User: What surface does this minibinder cover on its target, a type II toxin-antitoxin RelE/ParE family toxin from unclassified Chloroflexota?

Target: MYEINLSKKVEKELKNLRRSQPKHASQVKEKIDSLAYNPRSQDSKKVITRPEYLRVDSGEYRIFYKVFDNRKEIEIYRVDPRKDAFRW

Starting binder: DESEEKFFMIIMYIARLADEKKEGPPADEEVRRRHREAKRILREALRKLEAGEPVELSLPDKDGKRVRHRVSEEQREELLRALRILFGQ

Backbone model:
């Protein structure tokens, strides 16, 4: 089972999402938590410009992460709207 | 450092723009407008990279803000590869 680590930016974004759209926040959290048991699920894809990073979708959101197999860790770098925005 | 973090985020943005070829354009008109402007800026950056010219990016963000980044010599090769993926070169 892999340990899930969230960046400070992702923690803030999920907190904001929980306040504004709590059902979506719950679905995103469940998807993130599921990565601990299956870090490379069938719906996971490599990021084309940096293939060491992976992405997976949870409804209208895309989760970007990296798997560190030697440490059994996953770092979550971003959670963005799947189609609609760049967020800094 | 913040310059490298900003460059990493720019590379991830380019991947998002490239994904639009497969996934279709965004539904929101304001988002589509920002992506069109970003692509224009990035196409100019590609031309400058290929010409050996300095590159400074000023990419649109929400609420009329800009993300500014002067591309270092070390970043040029990675940016060039990313832009060639985006524009099919």
């Amino acid at each position: 089972m892999y340990e899930i680590n969230l960046s400070k930016k992702v923690e803030k974004e999920l907190k904001n999402l929980r306040r504004s759209q709590p059902k979506h926040a719950s679905q995103v959290k469940e998807k993130i938590d599921s990565l601990a048991y299956n870090p490379r699920s069938q719906d996971s894809k490599k990021v084309i410009t940096r293939p060491e990073y992976l992405r997976v979708d949870s409804g209208e959101y895309r989760i970007f992460y990296k798997v560190f197999d030697n440490r059994k860790e996953i770092e979550i770098y971003r959670v963005d709207p799947r189609k609609d925005a760049f967020r800094w | 450092d913040e310059s490298e973090e900003k460059f990493f985020m720019i590379i991830m943005y380019i991947a998002r723009l490239a994904d639009e070829k497969k996934e279709g354009p965004p539904a929101d008109e304001e988002v589509r407008r920002r992506h069109r402007e970003a692509k224009r800026i990035l196409r100019e950056a590609l031309r400058k990279l290929e010409a050996g010219e300095p590159v400074e990016l000023s990419l649109p963000d929400k609420d009329g803000k800009r993300v500014r980044h002067r591309v270092s010599e070390e970043q040029r090769e990675e940016l060039l590869r990313a832009l060639r993926i985006l524009f099919g070169q």

Model: It covers the target's V47 to Y53 loop, neighboring strands bearing R55, R62, F64 and R78, and the tail ending in W88. All structures and binding effects here come from modeling, with no experimental test.

User: Taking the starting binder as the parent sequence, what does A15->F do?

Model: It is predicted to diminish binding sharply. A15, in the binder's first helix, rests against target T49. The mutant cannot be placed reliably, perhaps because a ring has no room there.

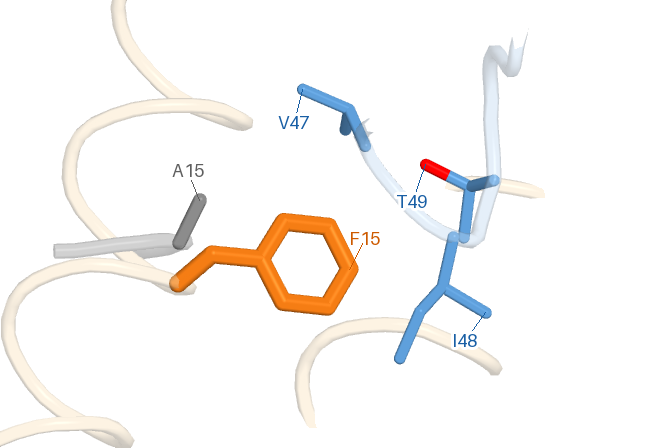
A15->F near target V47, I48 and T49, with the old side chain gray, the new one orange and target residues blue. Only one of the repeated predictions is pictured each time, with dashes for its possible hydrogen bonds; the text counts only contacts that most of the models share.

User: What about V67->I?

Model: Binding is expected to stay about level. In the binder's second strand, valine packs against target W88, while isoleucine only grazes F86 and W88. The parent sequence stays.

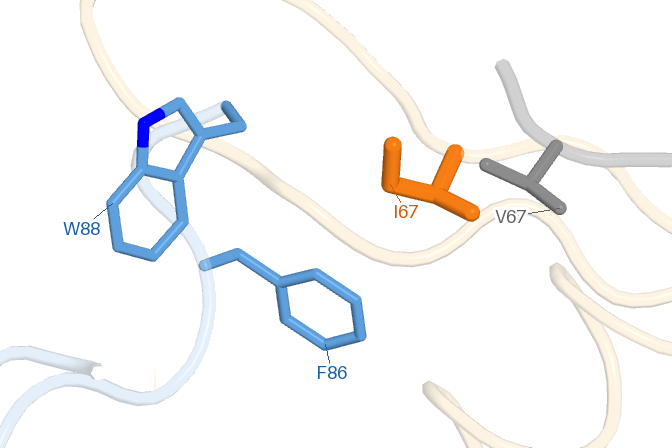
V67->I beside target F86 and W88.

User: And D61->V?

Model: Little change is predicted, so it is not kept. This first-strand position trades target W88 for F86, and binder H35 gains a hydrogen bond to the target's A85 backbone. The changes may offset each other.

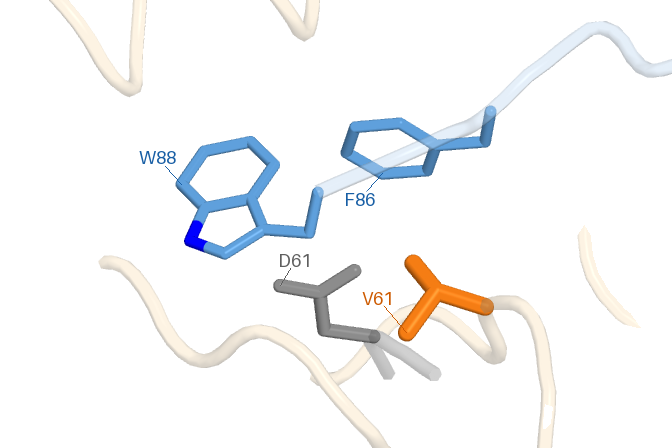
D61->V beside target F86 and W88.

User: How does A82->N fare?

Model: It is expected to hurt badly. The alanine, in the binder's third helix, sits against target T49. A larger, polar asparagine may not fit there, and the mutant's placement is uncertain.

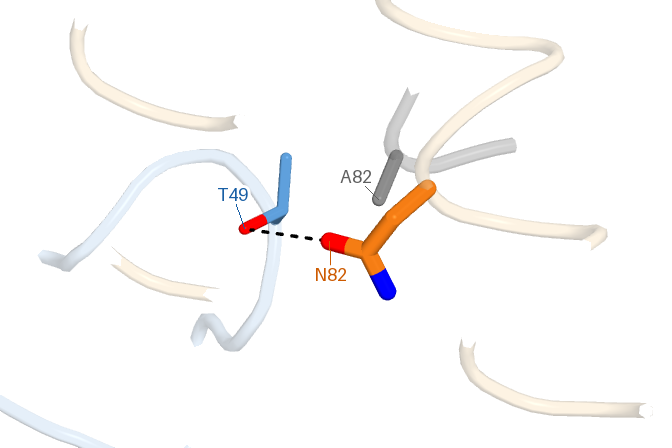
A82->N near target T49.

User: What happens with I14->V?

Model: The mutation is predicted to diminish binding. Both side chains only brush target T49 from the first helix. Binder E23 now approaches the like-charged target D57, but the contacts offer no firm explanation.

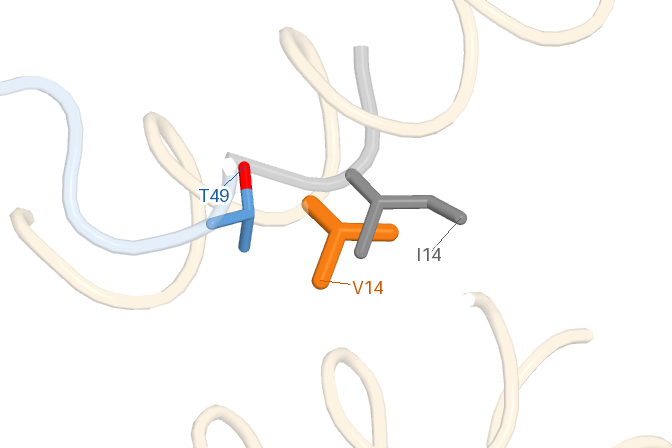
I14->V near target T49.

User: And E78->Y?

Model: This is expected to hurt considerably. The third-helix glutamate forms a salt bridge with target R50, which neutral tyrosine cannot reproduce. No dependable binding arrangement emerges.

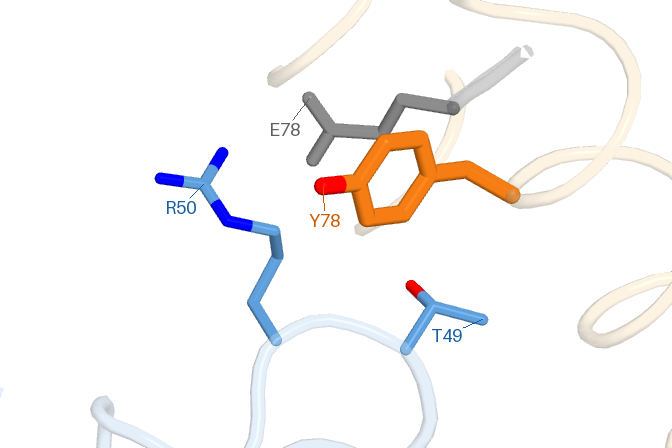
E78->Y near target T49 and R50.

User: What about I11->T + Y13->W?

Model: Together they are predicted to diminish binding. In the first helix, T11 keeps the backbone hydrogen bond to target T49 but loses isoleucine's packing against it. W13 retains tyrosine's contact with target F86 and adds A85 and W88. The lost packing may outweigh those gains, though neither mutation is assessed alone.

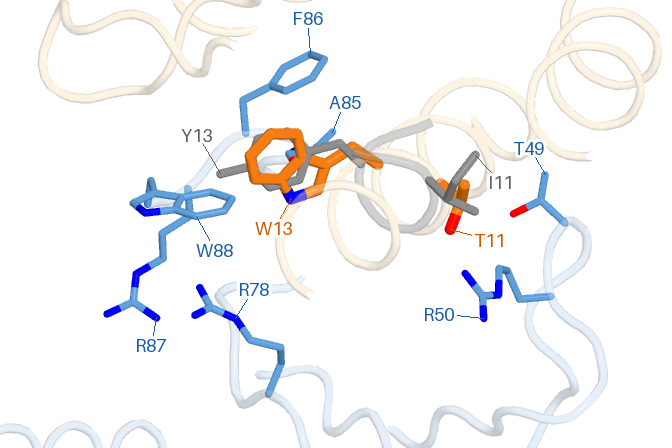
I11->T + Y13->W with target T49, R50, R78 and A85 through W88.

User: How about I85->V?

Model: Expect it to hurt. From the third helix, isoleucine packs against target I48 and T49. Valine may be too short, though the mutant's position is too uncertain to tell.

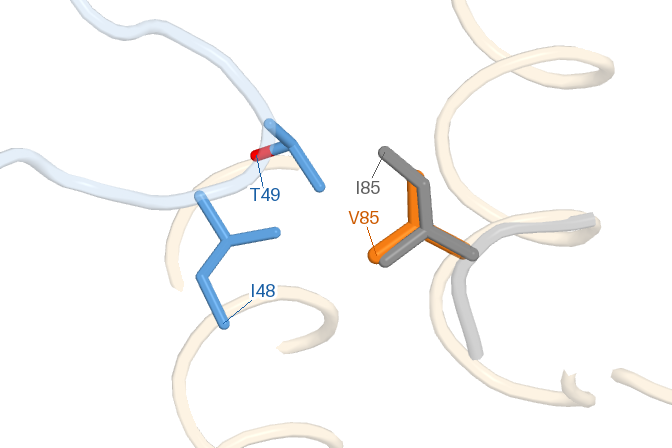
I85->V near target I48 and T49.

User: What does F8->L + A15->G do?

Model: The pair is predicted to boost binding and becomes the parent sequence. In the first helix, L8 preserves phenylalanine's packing against target R50 and Y53. G15 only skims target I48 and T49, where alanine pressed on T49, and binder M12 gains target F86. Less bulk may let the helix settle better, but the credit cannot be divided.

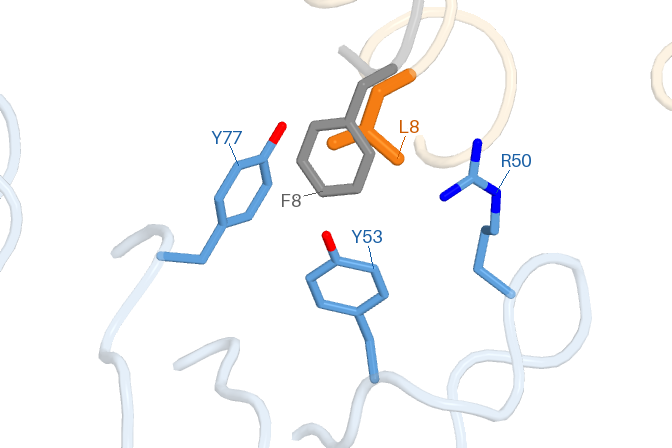
F8->L with target R50, Y53 and Y77.

User: And L59->W + E78->R?

Model: These are expected to hurt severely. Binder L59, in the first strand, lightly touches target W88, while E78 pairs with target R50. Arginine could repel R50 and tryptophan could crowd the tail, but without a reliable placement neither can be singled out.

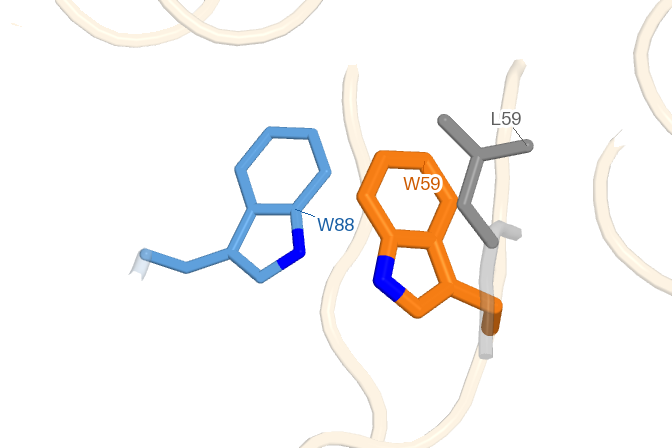
L59->W near target W88, with the mutant overlaid on the parent sequence's pose.

User: What about G15->W + R16->H?

Model: They are predicted to diminish binding greatly. W15 packs against target V47 and I48, and H16 gives up arginine's hydrogen bonds to the target's P81 and D84 backbones while gaining F64. Binder I11 loses both its packing and its hydrogen bond with target T49, suggesting that the helix is displaced.

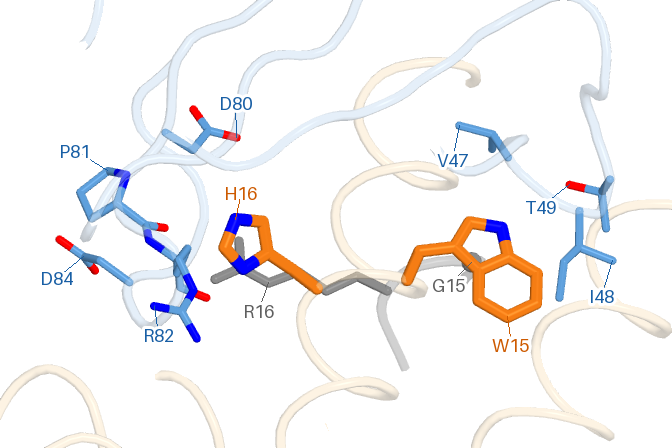
G15->W + R16->H with target V47 through T49, D80 through R82, and D84.

User: How does I11->M + E23->A fare?

Model: The combination is expected to hurt. M11 keeps isoleucine's contacts with target T49, but A23, later in the same helix, loses the salt bridges to target R55 and R62. That is a plausible cause, although binder I85 also loses T49 and the mutations are not separated.

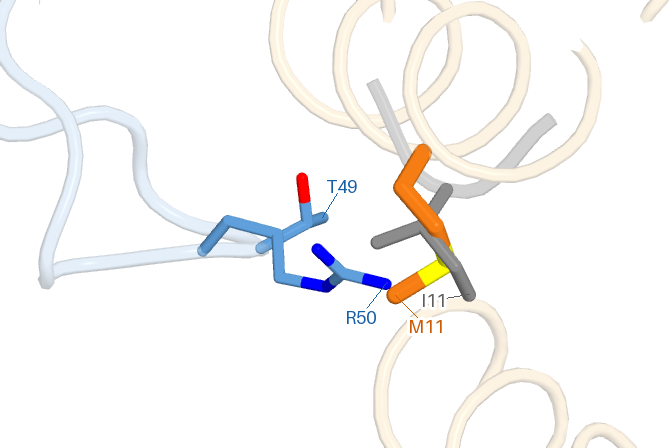
I11->M with target T49 and R50.

User: And I85->A?

Model: It is predicted to diminish binding substantially. Alanine makes no lasting target contact where isoleucine covers I48 and T49. Together with the valine mutant, this suggests that the position needs hydrophobic reach.

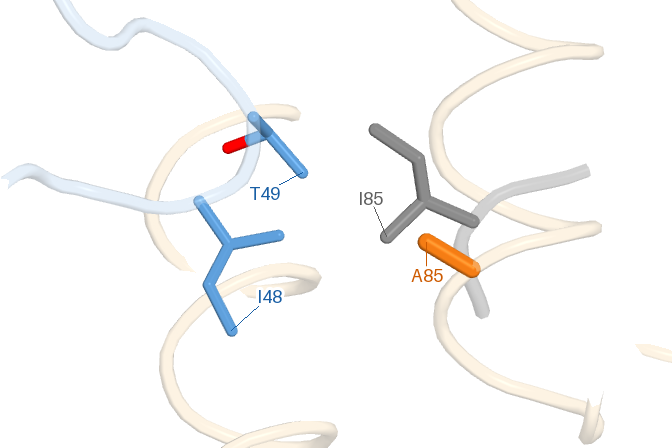
I85->A near target I48 and T49.

User: What happens with G15->L?

Model: This is expected to hurt a great deal. Glycine just brushes target I48 and T49, and with leucine the binder cannot be positioned with confidence. All three bulky replacements here point toward a shortage of space.

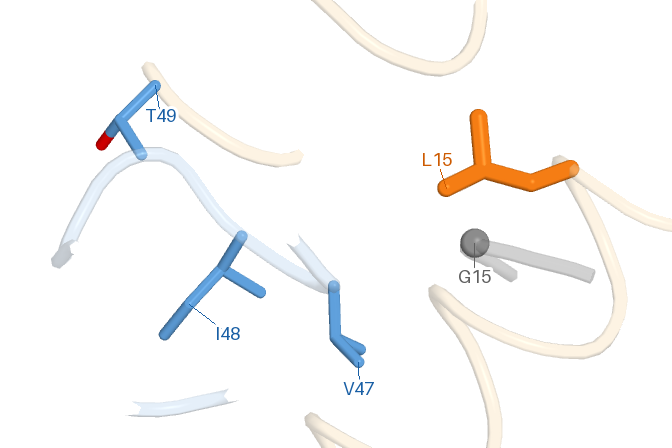
G15->L near target V47, I48 and T49.

User: What about M9->D?

Model: It is predicted to boost binding. In the first helix, methionine packs against target R78, F86 and W88. Aspartate instead forms a salt bridge with R78 and a hydrogen bond with Y77, so a negative charge seems to suit this basic patch. The mutation joins the parent sequence.

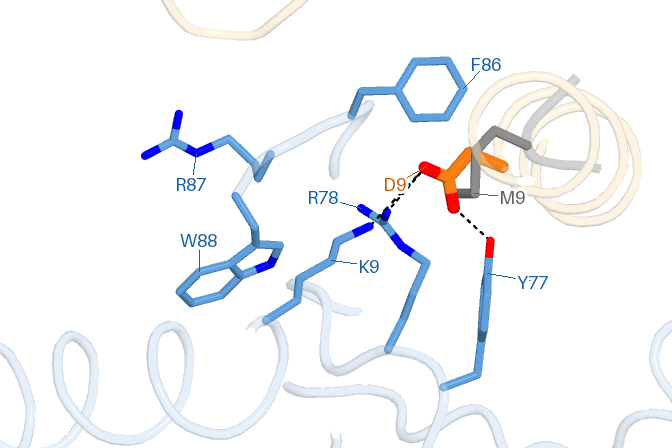
M9->D with target K9, Y77, R78 and F86 through W88.

User: And R16->I?

Model: This is expected to help greatly and is carried forward. Arginine's salt bridge to target D80 and hydrogen bond to the D84 backbone give way to packing against F64, K83 and A85. Binder Y13, R34 and K62 also gain hydrogen bonds to the backbone of the target's tail. A compact hydrophobic side chain may let that tail lie more snugly.

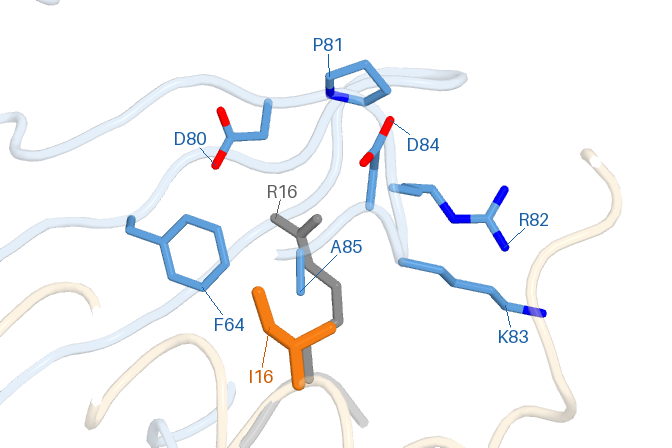
R16->I with target F64 and D80 through A85.

User: How does L8->I + Y13->Q do?

Model: The mutant is predicted to diminish binding. I8 keeps target R50 and Y53 but loses Y77. Q13 hydrogen-bonds to the target's F86 and R87 backbones, yet gives up tyrosine's contacts with R78, A85 and W88. Either loss could be responsible.

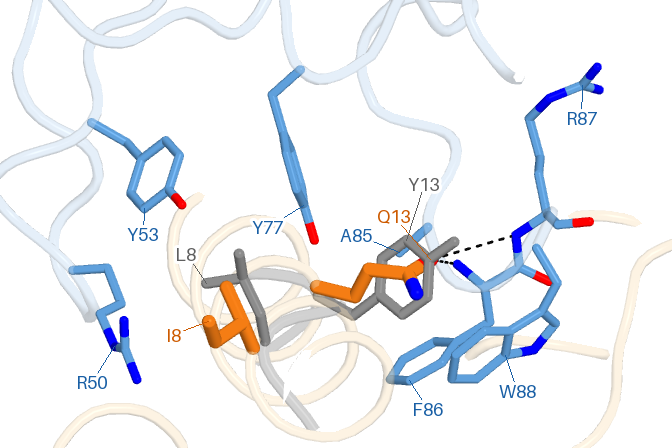
L8->I + Y13->Q with target R50, Y53, Y77 and A85 through W88.

User: What about V67->W?

Model: It is expected to hurt. Tryptophan packs against target W88 as valine does, but binder Y13 loses its hydrogen bond to W88, and binder K62 loses target F86 and R87. The replacement may unsettle the tail.

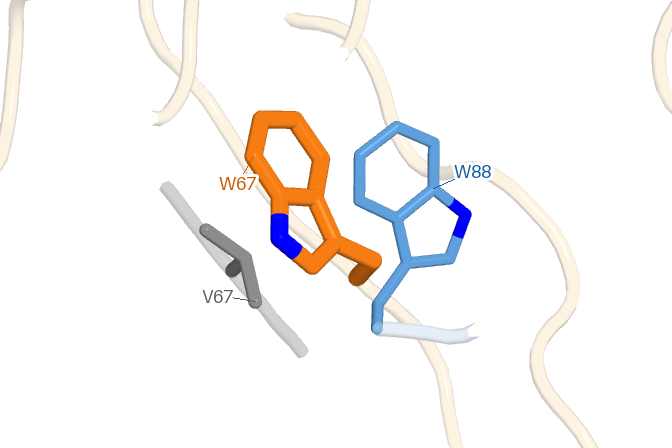
V67->W beside target W88.

User: And V67->L?

Model: Leucine is predicted to diminish binding. It loses valine's steady contact with target W88, while binder Y13 loses packing on target R78 and binder R34 loses A85 and F86. Since isoleucine is tolerated in an earlier parent sequence, branching near the backbone, which suits strands, may matter here.

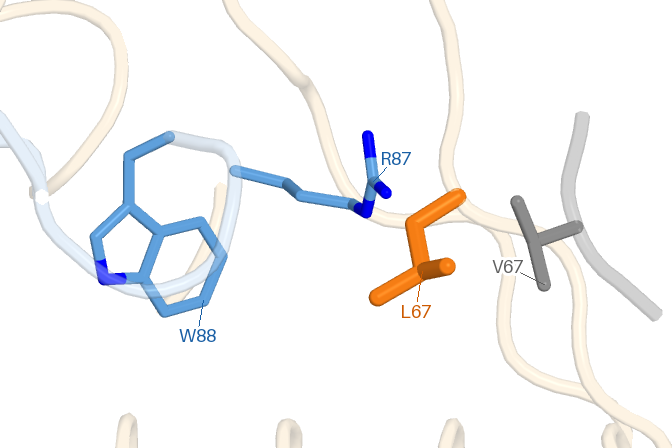
V67->L near target R87 and W88.

User: Which design comes out best, and what does this target want?

Model: The best carries F8->L + M9->D + A15->G + R16->I. It is predicted to bind far better than the start, with a confidently modeled interface.

Final binder: DESEEKFLDIIMYIGILADEKKEGPPADEEVRRRHREAKRILREALRKLEAGEPVELSLPDKDGKRVRHRVSEEQREELLRALRILFGQ

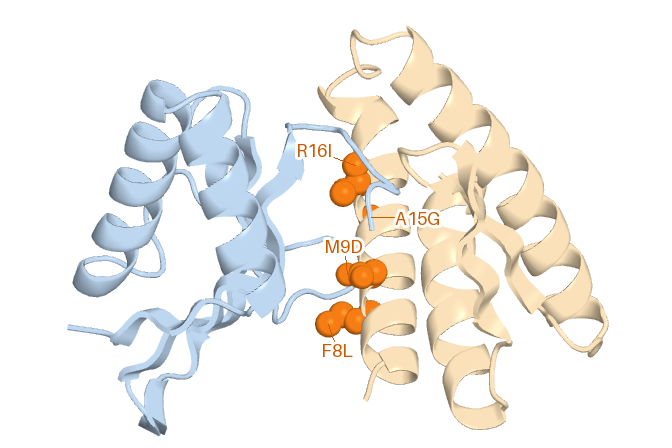
The final complex, with the target pale blue, the binder pale orange and side chains that differ from the start as orange spheres.

The predictions favor a hydrophobic first-helix face: binder L8 against target R50, Y53 and Y77, I11 against T49, M12 against V47 and F64, and I16 against F64, K83 and A85. Near target I48 and T49, they favor small residues at binder positions 15 and 82 and isoleucine's reach at 85.

Acidic side chains suit the surrounding positive charges, with binder D9 facing target K9 and R78, D19 facing R55, E23 facing R55 and R62, and E78 facing R50. The target's tail is held by binder Y13, R34 and K62, with V67 beside W88.

The models argue against adding bulk at binder positions 15 and 82, shortening 14 or 85, removing the negative charge at 78, or placing leucine or tryptophan at 67.